# Nanobody replacements against a gammaproteobacterial conjugal transfer protein

Target, a conjugal transfer protein from Gammaproteobacteria (possibly one domain of it): MKRKLALIAVTAILSIQPAHAKDACKTVLCMAGMVQGAGVVSGCSGAVGDYFSIIKFKNGKFSPSRTASARGSFLNSCPSHSGWASTINSQYGRMRSFGF

Starting binder, a 126-residue nanobody: QVQLVESGGGLVQAGGSLRLSCAASGNISGLKAMGWYRQTPGSQRELVATILYTAKNPAGNTNYVDSVKGRFTISGDNAKNTVYLQMSSLKPEDTAVYYCNLFTLSGETGSSYDYWGQGTQVTVSS

Modelled complex:
């Protein structure tokens, strides 16, 4: 029991901090490139996927407005480049998926 | 490894002009945004102007905060990693520390990098 609790705590700390803290700013840059017509630039496939994987529902149905709001909150968690979110979301925020 | 060198700040009377310059050392390829942010004491750093370079638009796409549209012009030389901000019709509210920024994605590693200059003071007197 004590070893399992310690492993869970260590795993939770390591898996939460590195992956989630860094991706918002990369996603801002990658999505800004998409808005400018560059498509999915080399190295951006994961970050673009992270953006479009944010999907919200209302009453069991896809919600474009809640999806755009959640995507905006994710982009705005990049403190140095928060001014990009409205531009990105005006084009992509309400889409259920991108043509992959 | 990448260093940003800013120049061109100073004191100017309202209605005057200044030109800021920023050069990044080293070769930087891939998706790249360069630009200018400004900060007053007690406030968060705010966007002033950026230029985003892509393969489809190698001359770059510009973006401005509304308060500077028509007065400030960003331009750059992507090959030299250099960006300029021509500031005209300056107002006392433009007084701030101006920071050069380079925000880039490495084509080799896929990692993003966010580089900032030391800041240059712009003071606009009435």
């Amino acid at each position: 029991m004590k070893r399992k609790l310690a492993l869970i705590a260590v795993t939770a700390i390591l898996s939460i901090q590195p992956a989630h803290a860094k991706d918002a700013c990369k996603t801002v840059l990658c999505m800004a490139g998409m808005v400018q017509g560059a498509g999915v630039v080399s190295g951006c496939s994961g970050a673009v996927g992270d953006y479009f994987s944010i999907i919200k529902f209302k009453n069991g149905k896809f919600s474009p407005s809640r999806t755009a709001s959640a995507r905006g909150s994710f982009l705005n968690s990049c403190p140095s480049h928060s001014g990009w979110a409205s531009t990105i979301n005006s084009q992509y925020g309400r889409m259920r998926s991108f043509g992959f | 490894q990448v260093q940003l060198v800013e120049s061109g700040g100073g004191l100017v009377q309202a209605g005057g002009s200044l030109r800021l310059s920023c050069a990044a050392s080293g070769n930087i390829s891939g998706l790249k945004a360069m630009g200018w942010y400004r900060q007053t004491p007690g406030s968060q750093r705010e966007l002033v102007a950026t230029i985003l370079y892509t393969a489809k638009n190698p001359a770059g796409n510009t973006n401005y905060v509304d308060s500077v549209k028509g007065r400030f012009t960003i331009s750059g030389d992507n090959a030299k990693n250099t960006v300029y901000l021509q500031m005209s019709s300056l107002k006392p509210e433009d007084t701030a520390v101006y920071y050069c920024n380079l925000f880039t994605l490495s084509g080799e590693t896929g990692s993003s990098y966010d580089y900032w200059g030391q800041g240059t003071q712009v003071t606009v007197s009435s």

The site combines a helical surface, including target Lys26, Val28, Leu29, Ala32, Gly33, Gln36 and Trp84, with loops around target Val41 and Ser80 to Gly83. The binder meets it with all three CDRs and part of its framework. Numbering is sequential along each chain and follows no antibody scheme.

However believable they look, the structures and binding effects here are computed, not measured. Each round alters the template, the best binder so far, and replacements carry forward only when the variant becomes the new template.

## Round 1: Leu31Trp + Leu105Ala

Leu31 in CDR1 rests on target Leu29 and Gly33, and Leu105 in CDR3 on target Lys26 and Gly43. Introducing both replacements is predicted to lower binding sharply. No reliable pose emerges. Tryptophan may crowd the helix while alanine leaves a gap, but the two effects cannot be separated.

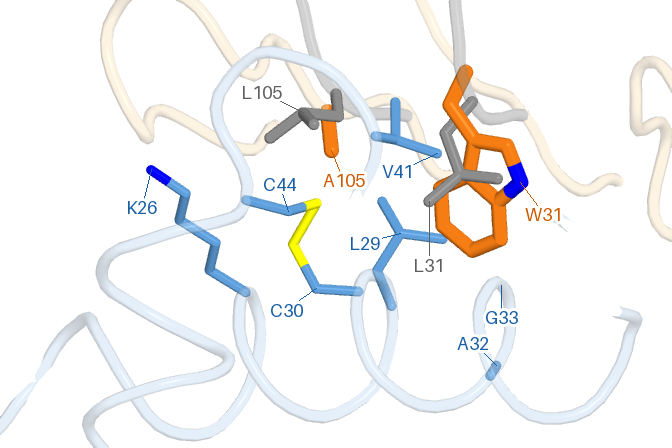
Leu31Trp + Leu105Ala overlaid on the template's pose near target Lys26, Leu29 and Gly33, with old side chains gray, new ones orange and target residues blue. Only one of the repeated predictions is pictured each time, with dashes for its possible hydrogen bonds; some don't hold up in repeat predictions, and the text doesn't count them.

## Round 2: Phe103Tyr + Asp114Met

In CDR3, Phe103 lies against target Cys25, Leu29 and His81, while Asp114 hydrogen-bonds to target Ser80 and His81. Computationally, this variant compares unfavorably with the template. Its placement is uncertain. Methionine cannot reproduce aspartate's hydrogen bonds, and the added tyrosine hydroxyl may lack a partner.

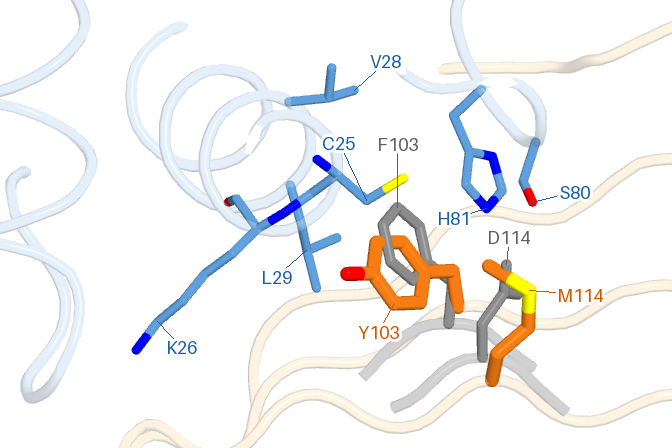
Phe103Tyr + Asp114Met beside target Cys25, Leu29, Ser80 and His81.

## Round 3: Leu31Val + Ser112Glu

Leu31 covers target Leu29 and Gly33, and Ser112 in CDR3 touches target Lys26. The variant is predicted to bind less strongly than the template. With no dependable pose, there is no evidence that glutamate pairs with the lysine. Valine may also be too short for the helix contact.

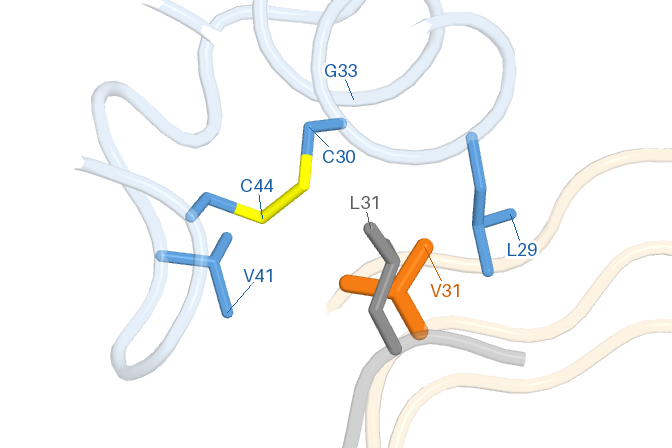
Leu31Val near target Leu29, Gly33 and Val41.

## Round 4: Lys32Tyr + Phe103Val

Lys32 in CDR1 has no consistent target contact, whereas Phe103 meets target Cys25, Leu29 and His81. The prediction for this pair is tighter binding, and it becomes the template.

Tyr32 grazes target Leu29, Val103 packs against that same leucine, and the binder shifts. Binder Tyr37, Leu47 and Leu52 gain packing on target Ser80, Ser82 and Trp84, respectively. Tyr37 loses its contacts with target His81, and Asp114 its hydrogen bond to it. A smaller residue at 103 may let the binder settle differently, but neither replacement can be credited alone.

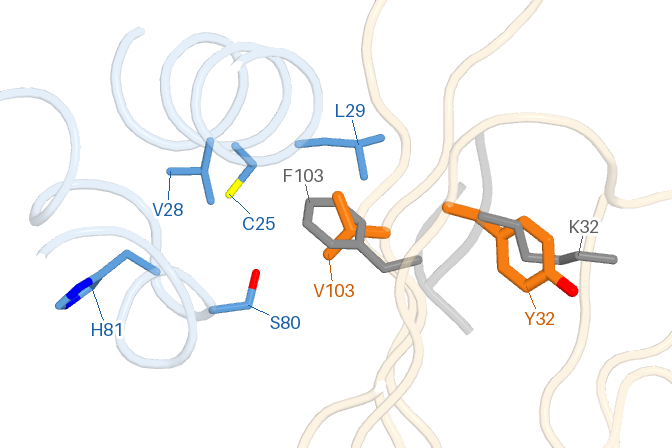
Lys32Tyr + Phe103Val with target Cys25, Leu29 and His81.

## Round 5: Leu52Tyr + Gly110Asn

Leu52 in CDR2 sits against target Ala32, Gln36 and Trp84, while Gly110 in CDR3 now makes no lasting contact. Relative to the template, the pair makes the modelled interaction much weaker. The pose is unresolved. Tyrosine may be too bulky here, or the loop may need glycine's flexibility.

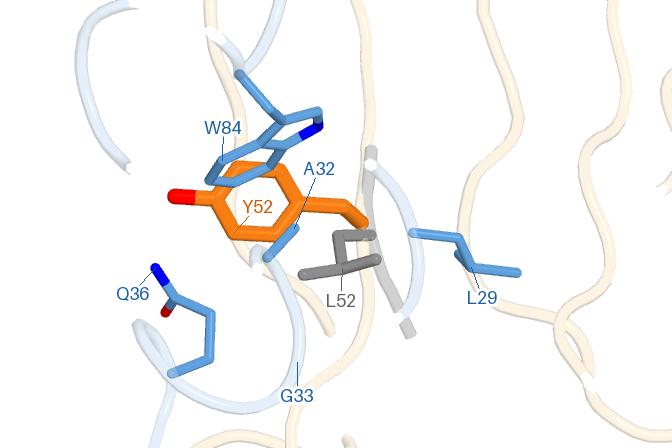
Leu52Tyr overlaid on the template's pose near target Ala32, Gln36 and Trp84.

## Round 6: Val103Pro + Ser112Asn

Val103 contacts target Leu29, and Ser112 now just brushes target Lys22. Introducing these replacements is expected to reduce binding greatly. No trustworthy pose results. Proline removes a backbone hydrogen-bond donor and could distort the base of CDR3, although the asparagine may contribute.

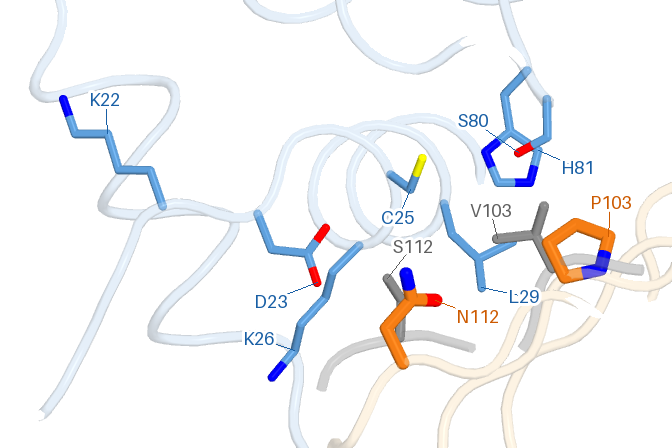
Val103Pro + Ser112Asn near target Lys22, Lys26 and Leu29.

## Round 7: Leu31Ser

In the current template, Leu31 packs against target Leu29, Gly33 and Val41. Computationally, the serine variant binds far less well and has no settled pose. This single replacement suggests that the nonpolar patch needs more cover than a small, polar side chain provides.

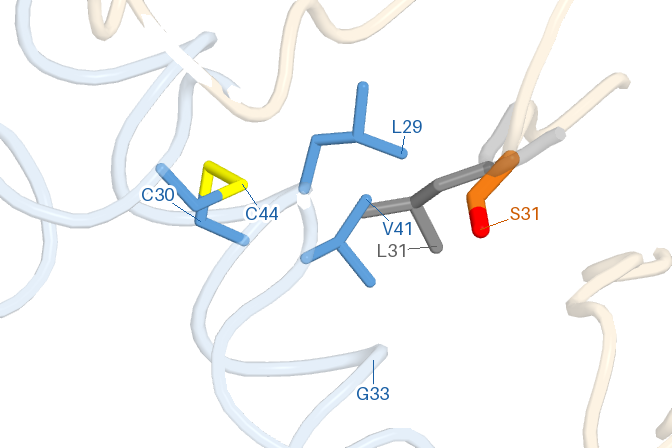
Leu31Ser overlaid on the template's pose near target Leu29, Gly33 and Val41.

## Round 8: Leu52Met

Leu52 spans target Ala32, Gln36 and Trp84. The methionine variant is predicted to bind much less strongly than the template. Met52 keeps target Ala32 and Trp84 and trades Gln36 for Leu29, which hardly explains so large a drop. Leucine's branched, less flexible shape may matter as much as its hydrophobicity.

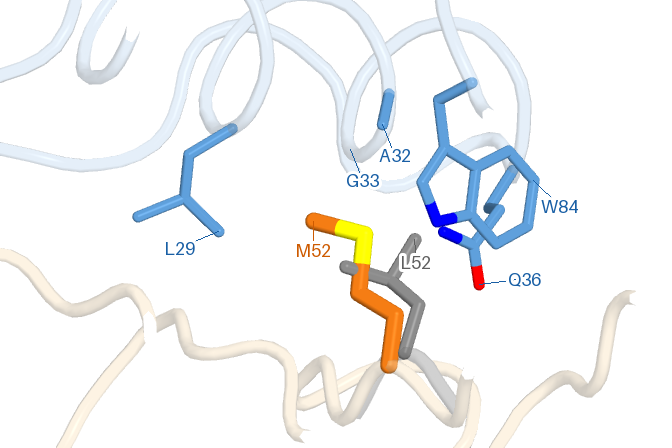
Leu52Met among target Leu29, Ala32, Gln36 and Trp84.

## Round 9: Leu52Gln

This replacement puts an amide where Leu52 meets target Ala32, Gln36 and Trp84. The forecast is far looser binding than the template's. The binder cannot be placed with confidence. Glutamine, like methionine, lacks leucine's compact shape, and it probably pays a further cost for burying polar atoms.

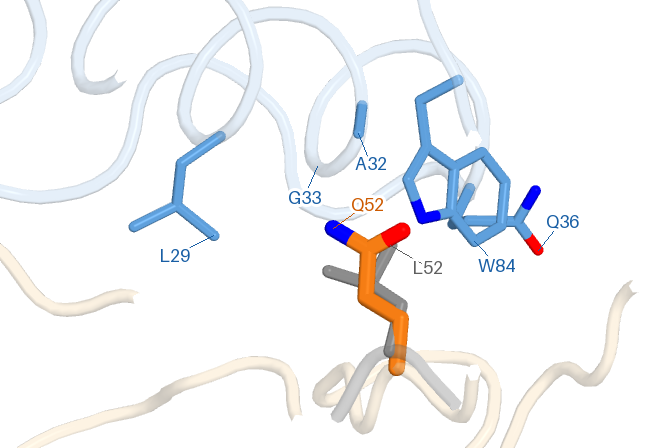
Leu52Gln overlaid on the template's pose near target Ala32, Gln36 and Trp84.

## Round 10: Leu105Ser + Ser112Pro

Leu105 now lies on target Lys26, Leu29 and Cys44, while Ser112 skims target Lys22. Relative to the template, the predicted interaction is much weaker. No clear pose forms. Serine gives up nonpolar surface and proline constrains CDR3, and either could be responsible.

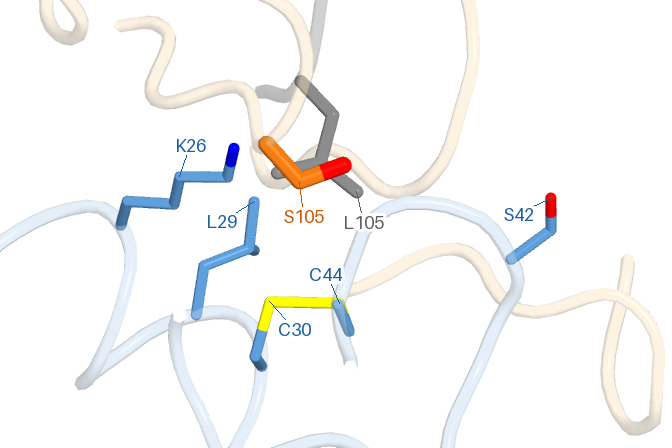
Leu105Ser near target Lys26, Leu29 and Cys44.

## Round 11: Ser111Asn

Ser111 in CDR3 has no regular partner on the target. Introducing asparagine is predicted to lower binding. Asn111 lightly touches target Lys26. Elsewhere, binder Thr50 hydrogen-bonds to the backbone of target Ser82, binder Asn63 packs on target Trp84, and binder Ser112 hydrogen-bonds to target Asp23. These gains leave the decline unexplained: added contacts need not mean a better design.

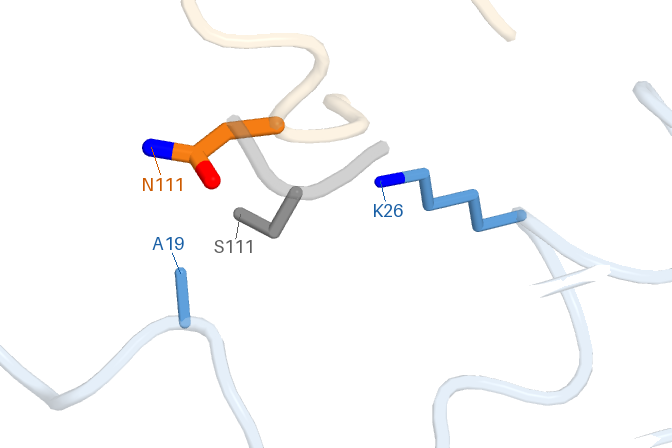
Ser111Asn near target Ala19 and Lys26.

## Round 12: Tyr32Asp

Tyr32 makes only glancing contact with target Leu29. Computationally, the aspartate variant compares very poorly with the template, and its pose is uncertain. So light a contact does not account for this. The ring may support CDR1, or a charge may be unwelcome beside the nonpolar patch.

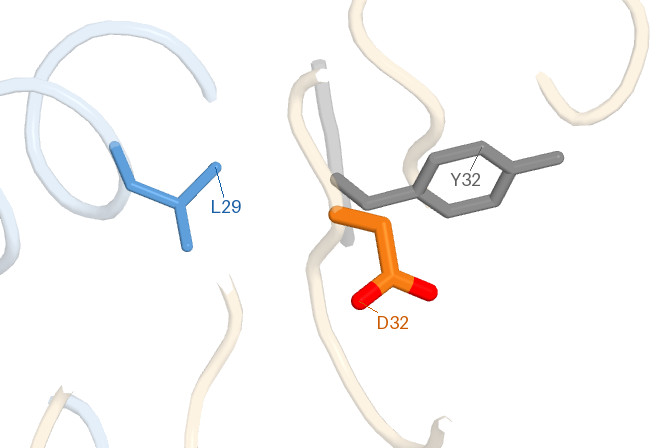
Tyr32Asp beside target Leu29.

## Round 13: Leu31Asp + Lys56Leu

Leu31 covers target Leu29, Gly33 and Val41, and Lys56 in CDR2 just reaches target Gly37. The variant is expected to bind far less strongly than the template. It has no convincing pose. A carboxylate on the nonpolar patch is a likely cause, consistent with Leu31Ser, though losing the lysine may matter too.

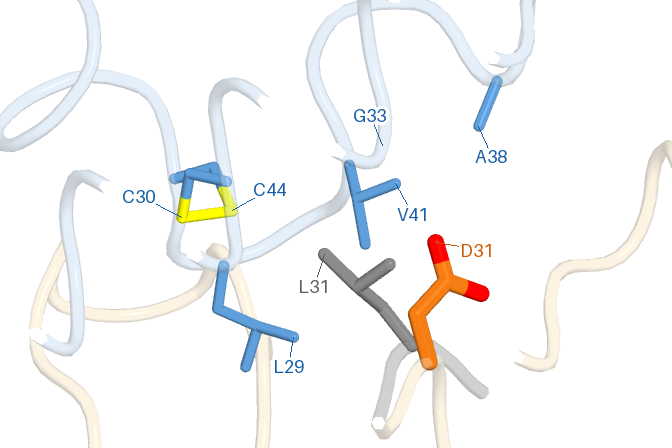
Leu31Asp overlaid on the template's pose near target Leu29, Gly33 and Val41.

## Round 14: Leu31Val + Gly110Val

Leu31 packs on target Leu29, Gly33 and Val41, while Gly110 has no persistent contact. This pair is predicted to be much looser than the template. The pose is again undefined. Valine may fall short at 31 or stiffen the loop at 110, and neither is tested alone.

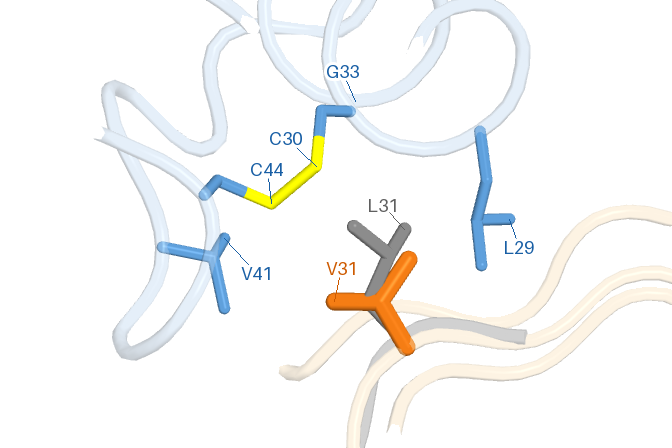
Leu31Val near target Leu29, Gly33 and Val41.

## Round 15: Ala33Val + Leu105Gly

Ala33 in CDR1 grazes target Leu29, and Leu105 contacts target Lys26, Leu29 and Cys44. Relative to the template, the computed interaction is far weaker. No reliable pose is found. Removing the whole side chain at 105 could explain this, so the round says little about position 33.

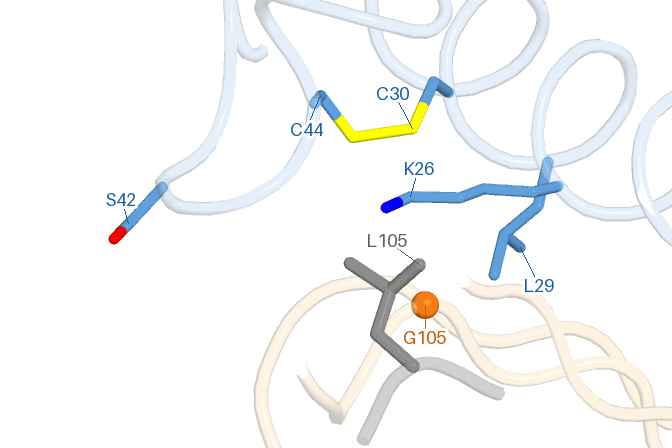
Leu105Gly overlaid on the template's pose near target Lys26, Leu29 and Cys44.

## Round 16: Leu31Arg + Leu105Phe

The two leucines share target Leu29, with Leu31 also reaching target Gly33 and Val41, and Leu105 target Lys26 and Cys44. Introducing the pair is predicted to cut binding steeply. The binder's position is left in doubt. Arginine brings charge to a nonpolar surface, and phenylalanine may not fit leucine's space.

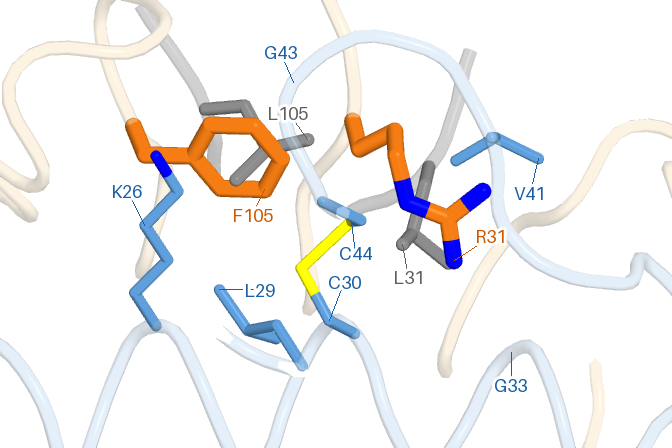
Leu31Arg + Leu105Phe around target Lys26, Leu29, Gly33 and Val41.

## Round 17: Ala33Phe

Ala33 offers only a methyl group at the edge of target Leu29. Computationally, the phenylalanine variant binds far better and becomes the template.

Phe33 packs against target Val28, Leu29, Ala32, Ser82 and Trp84. The ring appears to fill a largely nonpolar hollow between the helix and the region around target Trp84, which alanine leaves open. That evidently outweighs the packing lost between binder Leu52 and target Gln36, and between binder Thr54 and target Ala38.

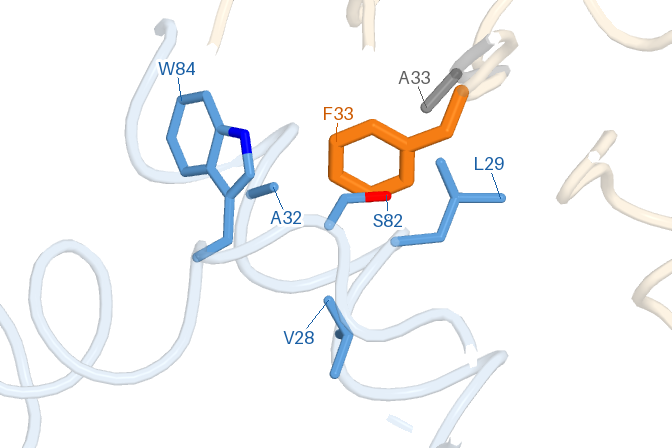
Ala33Phe among target Val28, Leu29, Ala32, Ser82 and Trp84.

## Round 18: Phe33Ser

Phe33 reaches target Val28, Leu29, Ala32, Ser82 and Trp84. The serine variant is predicted to bind less strongly than the template. Ser33 only brushes target Leu29 and Ser82, and binder Thr54 regains target Ala38. Like alanine, serine seems too small to fill the hollow.

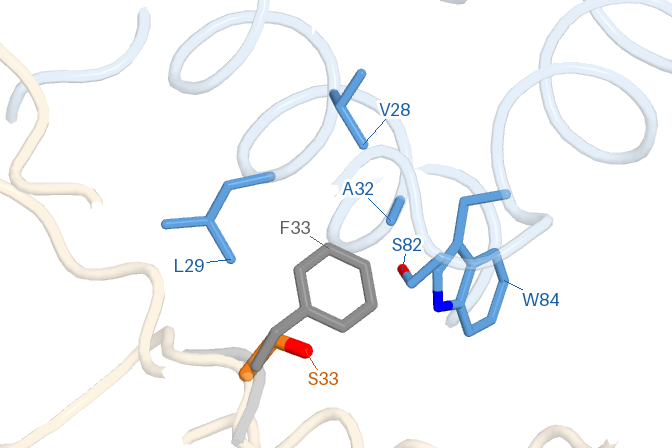
Phe33Ser among target Val28, Leu29, Ala32, Ser82 and Trp84.

## Round 19: Leu105Val

Leu105 rests on target Lys26, Leu29 and Cys44. The prediction for valine is looser binding than the template's. Val105 keeps target Lys26 and Leu29 but loses Cys44, suggesting that this position needs reach as well as nonpolar character.

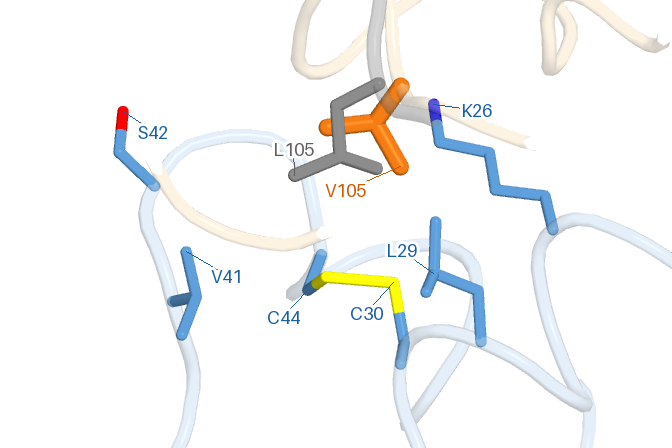
Leu105Val near target Lys26, Leu29 and Cys44.

## The resulting design

The best design overall is the round 17 template, carrying Lys32Tyr + Ala33Phe + Phe103Val. It is predicted to bind far better than the starting binder, and its interface is modelled with confidence.

Final sequence: QVQLVESGGGLVQAGGSLRLSCAASGNISGLYFMGWYRQTPGSQRELVATILYTAKNPAGNTNYVDSVKGRFTISGDNAKNTVYLQMSSLKPEDTAVYYCNLVTLSGETGSSYDYWGQGTQVTVSS

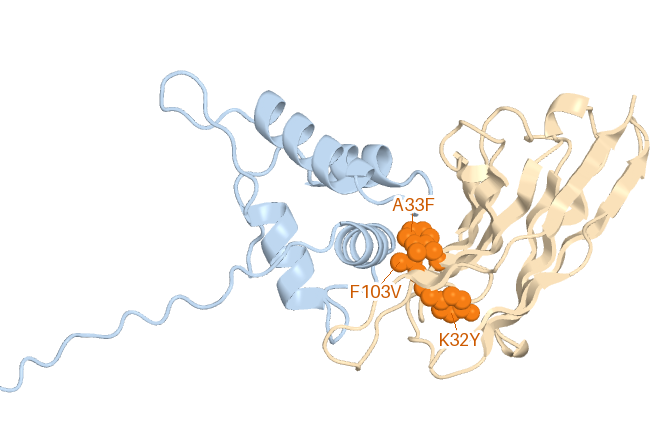
The whole final complex, with the target pale blue, the binder pale orange and side chains that differ from the start as orange spheres.

## What this target wants from a binder

The predictions favor close-fitting nonpolar side chains around target Leu29, which binder Leu31, Phe33, Val103 and Leu105 all contact. The clearest gain comes from an aromatic ring at 33 that also reaches target Val28 and Trp84. Leucine is preferred at 31, 52 and 105, where every variant tried fares worse, though many carry a second replacement. Tyr32 and Val103 are favored as a pair.

Polar contacts border this core in the final model. Binder Tyr37 and Asn63 hydrogen-bond to the backbone of the target loop from Ser80 to Gly83, binder Asp114 to target Ser80, binder Asn61 to target Gln36, and binder Lys56 to the backbone of target Gly37. None is tested on its own.

The predictions argue against polar residues at 31 and 52, methionine at 52, aspartate at 32, small side chains at 33 and shortening at 105. They also disfavor asparagine at 111 and, less certainly because the replacements are paired, proline in CDR3 or the loss of Gly110.